# Substitutions in a nanobody against a cupin type-2 domain-containing protein

The target is a cupin type-2 domain-containing protein.

Target sequence: MKEFPKFMRSERNHINASQQNTKDIDGYYFEGNDGSQMAFWTSYADRDSKEQIHEFDEYTVCVEGEYVEIFNGVEHVLKPGEEVFVPKGTPHHGRVKAGTRTIHCFGGKRIDQ

Starting nanobody, numbered sequentially along its chain, as is the target: QLQLVESGGGLVQPGGSLRLSCEASGFTVSSNIMGWYRQAPGKQRELVAFILTDGSTYYADSVKGRFTISRDNAKNTVYLQMNSLRPEDTAIYYCAKIPRPPGGPFHHYEPYWGKGTPVTVSS

This is the structural model for those sequences.
């Protein structure tokens, strides 16, 4: 499929435009009863990210396109169906091709809206 | 107004030790990711160590086993204990408040920097 289903793109779950106010990425999220979060991002351009550090674990799966996660000196290239785990406190950065869709799961509160 | 004031730098011989201090004001160090960066002449500023809000620590491979980051929450101060110093550790060392990035894989942020404290390791 070319986009996430409509129920996953509820405006109530839209990641705040002040943090996502770019035409190059669009995201929505769910929050579990334990405070964990899942985010659904669509990338419209080839982009690189700056290094990030999270205070929770992160799991990422690529559902369409190509997503690269780089940490501990290793590039983890994700094609559709492939996954990566980034432990809490691990500096990491990445890159993505236009048309990529990913699901990111956080063991804590990543989106604070 | 946020401020970070580093101290404790200086000239030291190879194999020596220094303890850097960073006193913060305008925010609580225990509620933020705090870090030390360094910039050697002609090089890009690089991350050296950081401490998470829960006290967990990270170190660059080049300093593991030699440097220790810590904090004193009562003094709102972060420390970098530098042991077994090498000439390659010569740099200006910067204390930093490392922001939590906003959502998405594509966002820009800058650490909030102190003025830096110079460290020279030379025989």
């Amino acid at each position: 499929m070319k986009e996430f289903p409509k129920f996953m793109r509820s405006e109530r779950n839209h990641i705040n435009a002040s943090q996502q106010n770019t035409k190059d990425i669009d995201g929505y999220y769910f929050e579990g009863n334990d405070g964990s979060q899942m985010a659904f991002w669509t990338s419209y351009a080839d982009r690189d990210s700056k290094e990030q550090i999270h205070e929770f674990d992160e799991y990422t799966v690529c559902v369409e396109g190509e997503y690269v996660e780089i940490f501990n000196g290793v590039e983890h290239v994700l094609k559709p169906g492939e996954e990566v785990f980034v432990p809490k406190g691990t500096p990491h950065h990445g890159r993505v091709k236009a048309g990529t869709r990913t699901i990111h799961c956080f063991g804590g509160k990543r989106i604070d809206q | 107004q946020l401020q970070l004031v580093e101290s404790g730098g200086g000239l030291v011989q190879p194999g020596g030790s220094l303890r850097l201090s960073c006193e913060a004001s305008g925010f609580t160090v225990s509620s933020n990711i705090m870090g030390w960066y360094r910039q050697a002449p002609g090089k890009q500023r690089e991350l050296v160590a950081f401490i998470l809000t829960d006290g967990s620590t990270y170190y660059a491979d080049s300093v593991k086993g030699r440097f220790t980051i810590s904090r004193d929450n009562a003094k709102n101060t972060v420390y970098l204990q530098m042991n077994s110093l090498r000439p390659e550790d010569t740099a200006i060392y910067y204390c930093a408040k490392i922001p939590r990035p906003p959502g998405g894989p594509f966002h820009h942020y800058e650490p909030y920097w102190g003025k830096g404290t110079p460290v020279t390791v030379s025989s």

All structures here, and all judgments of whether a change strengthens, weakens or preserves binding, come from computation rather than measurement.

## Trial 1: Ile33 to Lys and Gly104 to His

Changing the binder's Ile33 to Lys and Gly104 to His is expected to reduce affinity sharply. Ile33, in CDR1, rests against target Glu55, while Gly104, in CDR3, grazes target Gln20, Ile25, Trp41, Gln52 and Arg110. A histidine ring may not fit there, but the variant cannot be placed reliably and either substitution could be responsible. The starting design remains the parent sequence.

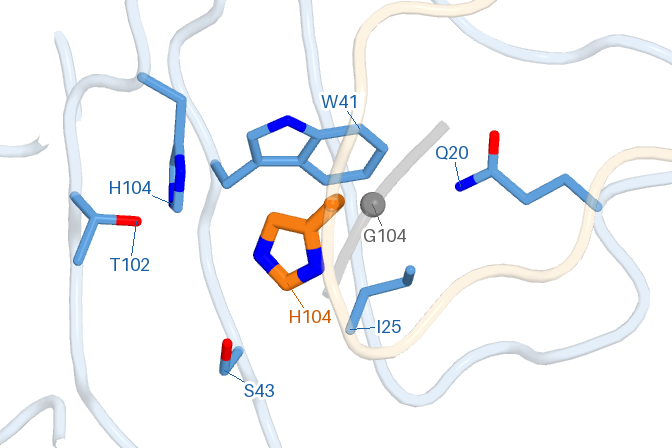
Binder Gly104 to His near target Gln20, Ile25 and Trp41, with the old residue in gray, the new one in orange and target residues in blue. Here and below, any dashes link polar atoms that lie close in one sampled model; the discussion ignores those that don't recur across predictions.

## Trial 2: Pro105 to Ser and Phe106 to His

Pro105 to Ser with Phe106 to His gives a predicted loss. Both original CDR3 residues touch target Ile25, with the proline also meeting target Trp41 and Tyr67 and the phenylalanine reaching target Arg47 and Val96. The new contacts are uncertain, but polar side chains plausibly suit this largely hydrophobic patch less well.

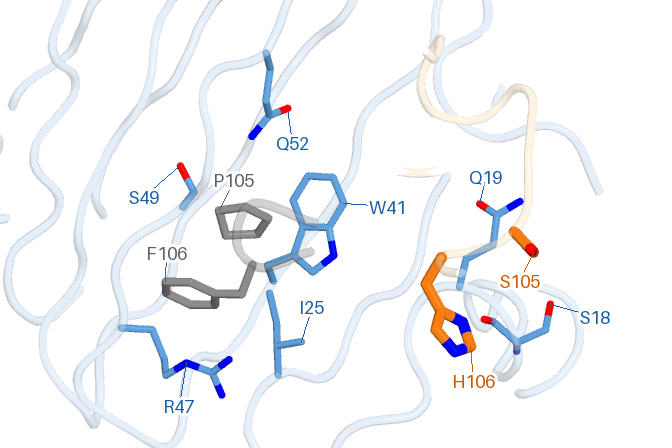
Binder Pro105 to Ser and Phe106 to His, overlaid on the parent's pose, with target Ile25, Trp41, Arg47 and Ser49.

## Trial 3: Phe50 to Met

With Phe50 to Met alone, the nanobody is expected to be a much weaker binder. Phe50, in CDR2, lies against target Ile53 and Pro91. No dependable model shows where methionine would sit. Since it is also nonpolar, the result suggests that hydrophobicity is not enough and that the broad, rigid ring matters.

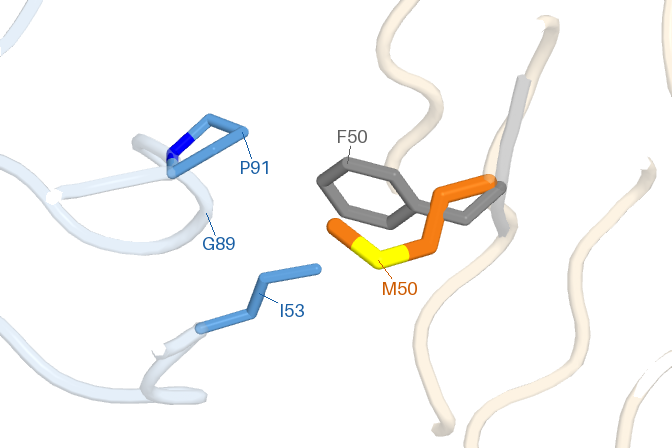
Binder Phe50 to Met, overlaid on the parent's pose, beside target Ile53, Gly89 and Pro91.

## Trial 4: Phe50 to Asp and Gly103 to Asn

A large predicted loss follows Phe50 to Asp with Gly103 to Asn. Aspartate would bring a charge to the nonpolar target residues Ile53 and Pro91, where shedding its water is likely to be costly. Asparagine adds bulk where binder Gly103 skims target Gln19, Trp41 and Arg110. Both could contribute, though the variant's geometry is unresolved.

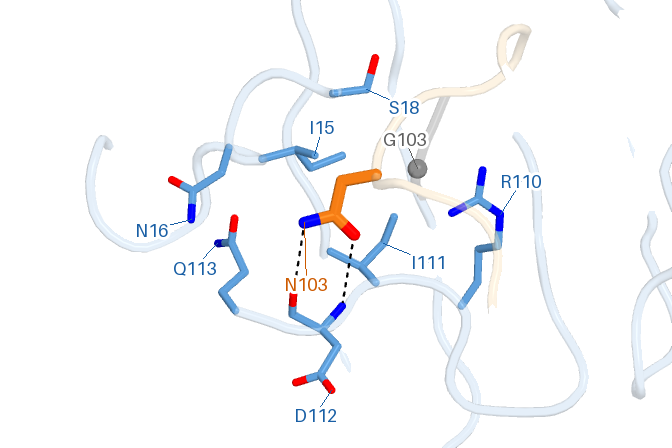
Binder Gly103 to Asn, with target Asn16, Ser18, Arg110 and Ile111.

## Trial 5: Arg100 to Tyr and Pro102 to Arg

Predicted affinity is lower after Arg100 to Tyr and Pro102 to Arg. Binder Arg100 forms a salt bridge with target Glu55 and a hydrogen bond to the backbone of target Lys109. Binder Pro102 touches target Gln19, and its backbone bonds to target Arg110. The new arrangement is unclear, but tyrosine cannot keep the salt bridge, and the added arginine might repel target Arg110.

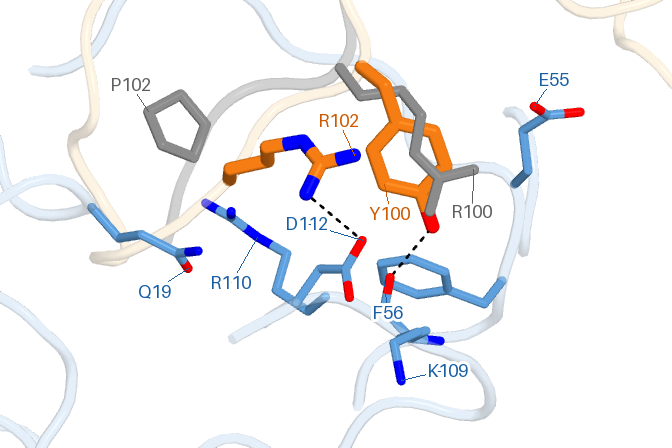
Binder Arg100 to Tyr and Pro102 to Arg, with target Gln19, Glu55, Lys109 and Arg110.

## Trial 6: Ile33 to His and His108 to Glu

Ile33 to His together with His108 to Glu is expected to hurt. In the parent, Ile33 contacts target Glu55 and His108 leans on target Lys50. Glutamate near a lysine looks attractive, but there is no trustworthy structure to show such a pair. Any benefit may be outweighed by losing the branched, nonpolar isoleucine.

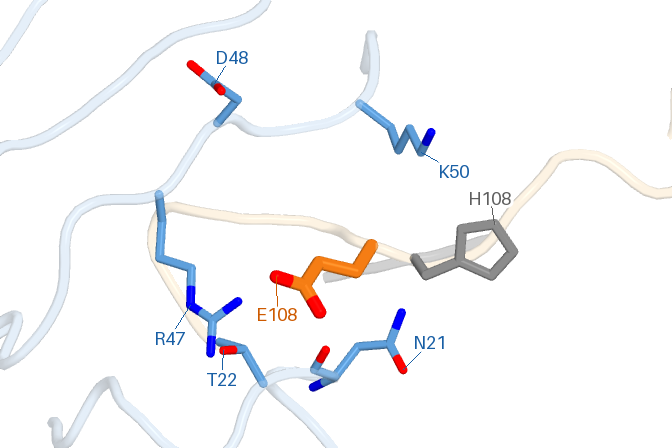
Binder His108 to Glu, near target Asn21, Arg47, Asp48 and Lys50.

## Trial 7: Arg100 to Tyr and Phe106 to His

Combining Arg100 to Tyr with Phe106 to His is expected to reduce affinity. The binder gives up the charge that pairs with target Glu55 and offers a more polar ring to target Ile25 and Val96. Either could explain the result, as the new contacts cannot be assigned. The parent sequence is still the starting design.

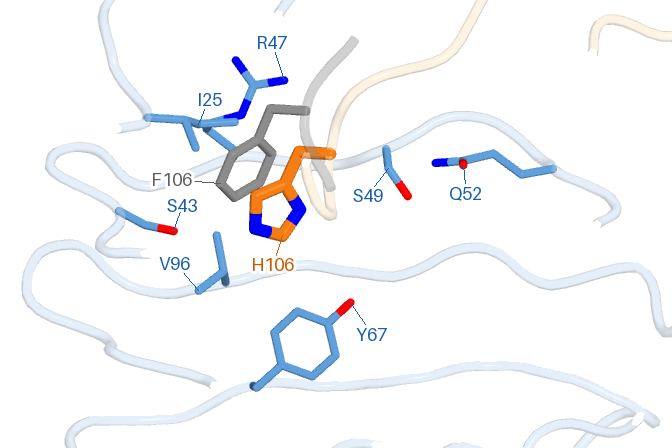
Binder Phe106 to His, among target Ile25, Arg47, Tyr67 and Val96.

## Trial 8: Pro101 to Asn

Pro101 to Asn is expected to enhance affinity. The proline sits against target Gln52 and makes a backbone hydrogen bond to target Arg110, whereas asparagine only brushes target Phe56, Lys109 and Arg110.

The gains appear further along CDR3. Binder Pro102 now contacts target Gln52, the backbone of binder Pro105 bonds to that same glutamine, and binder Gly104 pairs backbone to backbone with target Gln19. Removing proline's constraint probably lets the loop settle more favorably. This variant becomes the parent sequence.

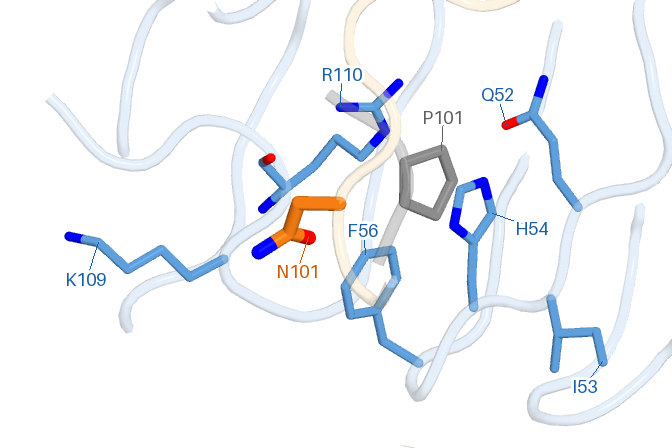
Binder Pro101 to Asn, with target Gln52, Phe56, Lys109 and Arg110.

## Trial 9: Ile33 to Asn and Pro102 to Glu

Predicted affinity is far lower than the new parent's with Ile33 to Asn and Pro102 to Glu. The original side chains lie against target Glu55 and Gln52, respectively. Their more strongly hydrated replacements may fit these surfaces poorly, although the modelled complex is too uncertain to confirm it.

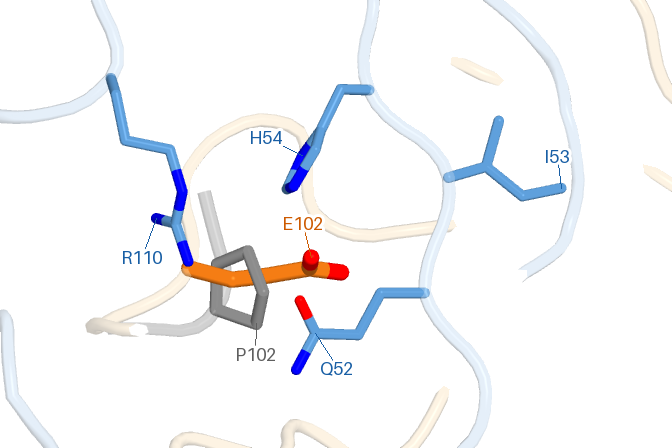
Binder Pro102 to Glu, beside target Gln52, Ile53, His54 and Arg110.

## Trial 10: Asn101 to Gln and Gly103 to Leu

The variant carrying Asn101 to Gln and Gly103 to Leu is expected to be a weaker binder. Glutamine adds a hydrogen bond to the backbone of target Lys109, and binder Tyr58 gains one to the backbone of target Lys88. Leucine meets target Ser18 and Gln19, but the glycine's backbone bond to target Arg110 disappears, as does the contact between binder Ile98 and target Ile53. These mixed changes do not clearly explain the outcome.

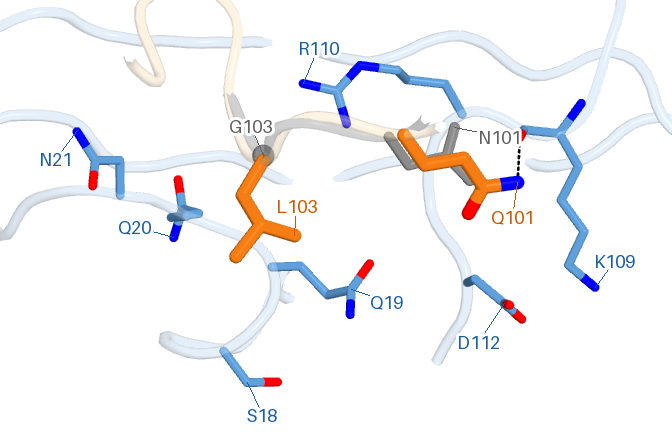
Binder Asn101 to Gln and Gly103 to Leu, with target Ser18, Gln19, Lys109 and Arg110.

## Trial 11: Leu52 to His and Phe106 to Gln

Leu52 to His with Phe106 to Gln is expected to hurt greatly. Leu52, in CDR2, lies against target Glu55 and Lys88, whose charged tips sit on nonpolar carbon stems. Binder Phe106 occupies a site that includes target Arg47, Tyr67, Gly94 and Val96. The variant has no reliable placement, but both substitutions plausibly sacrifice hydrophobic packing.

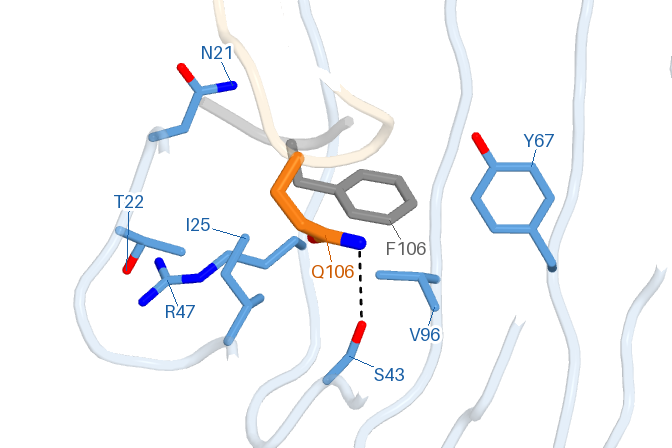
Binder Phe106 to Gln, among target Ile25, Arg47, Tyr67 and Val96.

## Trial 12: Arg100 to Tyr

On its own, Arg100 to Tyr produces a large predicted loss. The parent's arginine forms a salt bridge with target Glu55, which a neutral ring cannot reproduce. Although tyrosine's position is uncertain, this trial isolates the substitution and points to the charge pair as important.

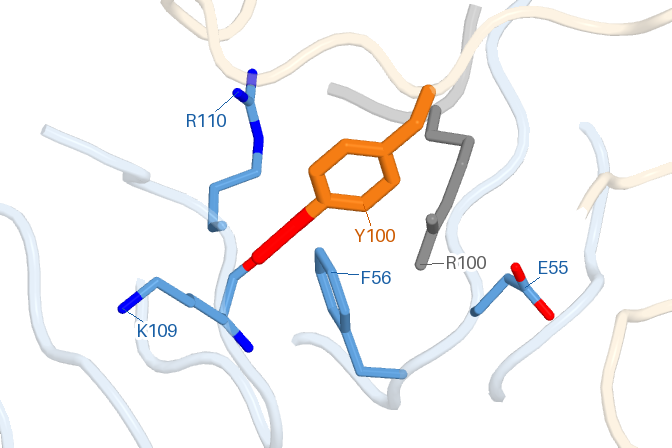
Binder Arg100 to Tyr, near target Glu55, Phe56, Lys109 and Arg110.

## Trial 13: His107 to Gly and Glu110 to Asp

Predicted affinity is higher after the binder substitutions His107 to Gly and Glu110 to Asp. The histidine touches and hydrogen-bonds to target Asn21, while glycine makes only glancing contact with target Lys50 and Gln52. Aspartate keeps glutamate's salt bridge to target Lys50. Elsewhere, binder Leu47 loses contact with target Pro91, and binder Gly103 loses its backbone bond to target Arg110.

These contacts do not account for the improvement, though glycine may ease strain in the loop. Both substitutions join Asn101 in the parent sequence.

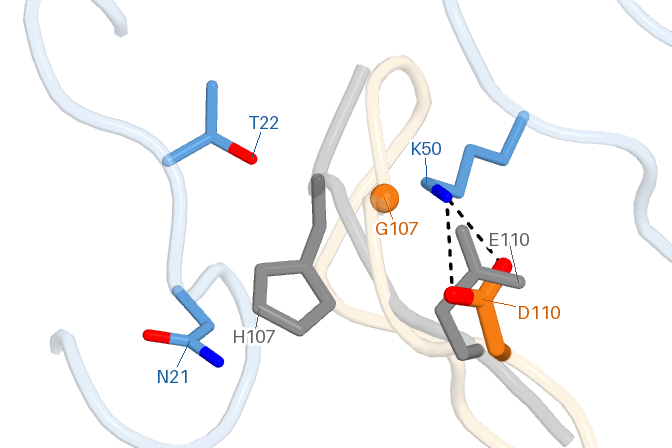
Binder His107 to Gly and Glu110 to Asp, with target Asn21, Thr22 and Lys50.

## Trial 14: Arg100 to Tyr and Gly104 to Ser

Arg100 to Tyr with Gly104 to Ser is expected to reduce affinity. Tyrosine trades the salt bridge with target Glu55 for hydrogen bonds to the target backbone at Lys109 and Arg110. Serine touches target Gln20 and keeps glycine's backbone bond to target Arg110, but loses those to target Gln19 and Gln52. Binder Pro102 also loses contact with target Gln52. Even a small side chain may disturb this turn, though its effect cannot be separated from that of the lost charge.

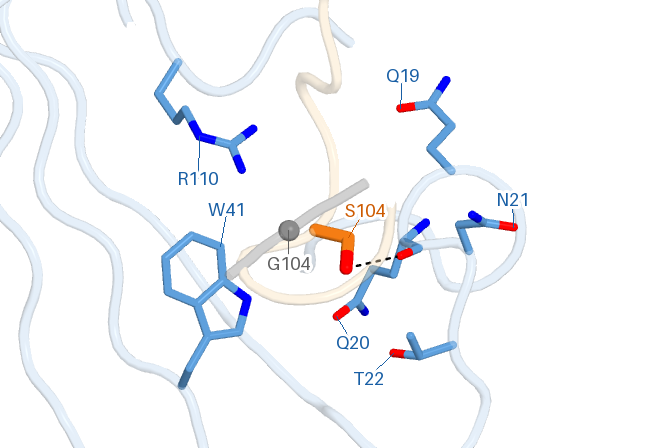
Binder Gly104 to Ser, near target Gln19, Gln20, Trp41 and Arg110.

## Trial 15: Tyr58 to Ala and Arg100 to Phe

With Tyr58 to Ala and Arg100 to Phe, the design is expected to be a far weaker binder. Tyr58, in CDR2, covers target Gly89 and hydrogen-bonds to the backbone of target Lys88. The variant's contacts are unknown, but alanine is probably too short for the first role and lacks the hydroxyl for the second. Phenylalanine, like tyrosine, offers no charge to target Glu55.

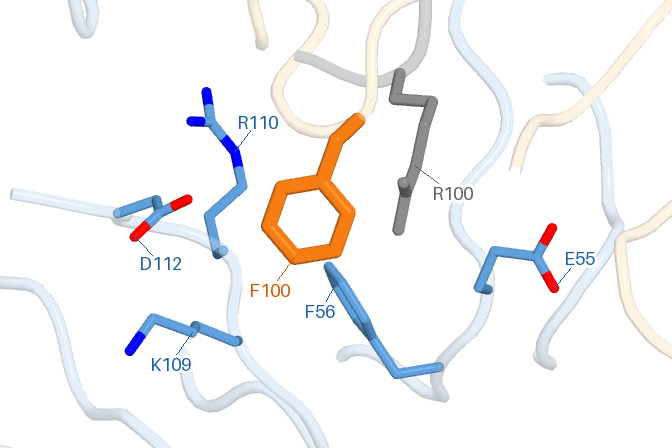
Binder Arg100 to Phe, with target Glu55, Phe56, Lys109 and Arg110.

## Trial 16: Pro102 to Asn and His108 to Asp

Pro102 to Asn with His108 to Asp brings a predicted gain. Binder position 102 exchanges its contact with target Gln52 for a backbone hydrogen bond to target Arg110. Whereas histidine rests on target Lys50, aspartate forms a salt bridge with target Arg47 and touches and hydrogen-bonds to target Asn21. Binder Ile33 also reaches target Ile53, and the backbone of binder Gly107 bonds to target Ser49.

The new charge pair and a less constrained loop are both plausible causes. Both substitutions are carried into the parent sequence.

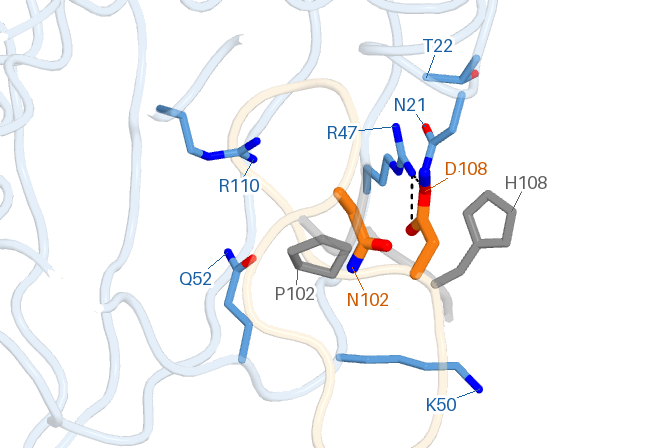
Binder Pro102 to Asn and His108 to Asp, with target Asn21, Arg47, Lys50, Gln52 and Arg110.

## Trial 17: Ile33 to Glu and Asn101 to Arg

Predicted affinity is much lower with Ile33 to Glu and Asn101 to Arg. In the parent, Ile33 contacts target Ile53 and Glu55, and Asn101 lies against target Arg110. Each substitution would put like charges close together, so repulsion is a reasonable inference, though no reliable structure supports it. The parent sequence stays unchanged.

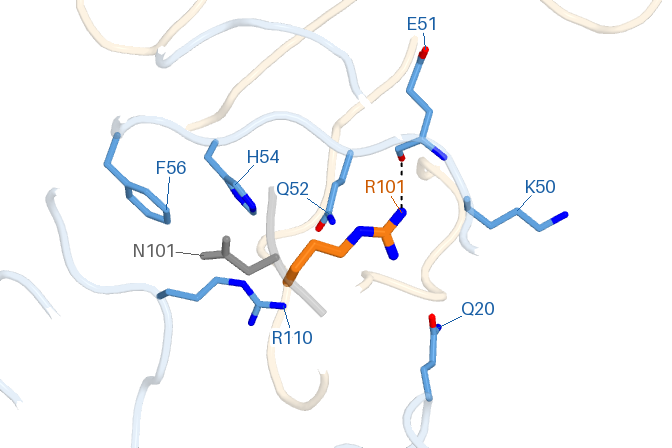
Binder Asn101 to Arg, near target Gln52, His54, Phe56 and Arg110.

## The resulting design and what the predictions favor

The best design is the variant from trial 16, which carries Pro101 to Asn, Pro102 to Asn, His107 to Gly, His108 to Asp and Glu110 to Asp, all in CDR3. It is expected to be a much stronger binder than the start, and its interface is modelled with moderate confidence.

Final sequence: QLQLVESGGGLVQPGGSLRLSCEASGFTVSSNIMGWYRQAPGKQRELVAFILTDGSTYYADSVKGRFTISRDNAKNTVYLQMNSLRPEDTAIYYCAKIPRNNGGPFGDYDPYWGKGTPVTVSS

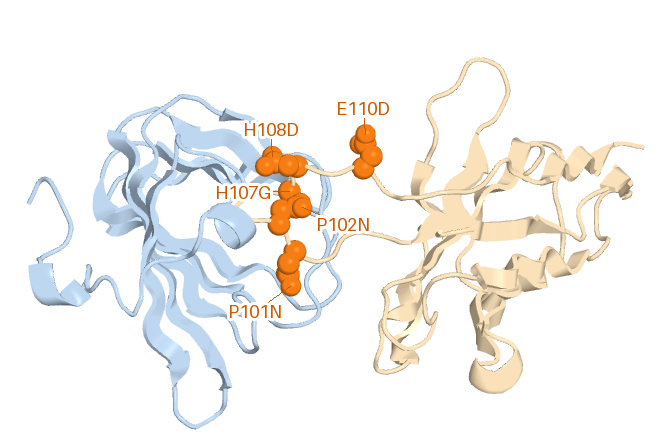
The whole final complex, with the target in pale blue, the binder in pale orange and the side chains that differ from the start as orange spheres.

The predictions favor keeping two hydrophobic anchors. An aromatic ring at binder position 50 covers target Ile53 and Pro91, supported by binder Ile33, Leu47 and Ile98, with Leu52 and Tyr58 on the neighboring surface. Binder Pro105 and Phe106 occupy the patch around target Ile25, Trp41, Tyr67 and Val96. Among these binder residues, only Phe50 is tested alone.

Around the anchors, the favored design matches the target's charges. Binder Arg100 pairs with target Glu55, which also hydrogen-bonds to binder Thr53. Aspartates at binder positions 54, 108 and 110 meet target Lys88, Arg47 and Lys50, respectively. Asparagines at binder positions 101 and 102 and glycines at 103, 104 and 107 appear to let the CDR3 backbone make its own hydrogen bonds to the target.

The predictions argue most directly against methionine at binder position 50 and tyrosine at 100. On the less specific evidence of paired substitutions, they also favor avoiding polar or charged residues in the anchors, added side chains at binder positions 103 and 104, and charges that face like charges on the target.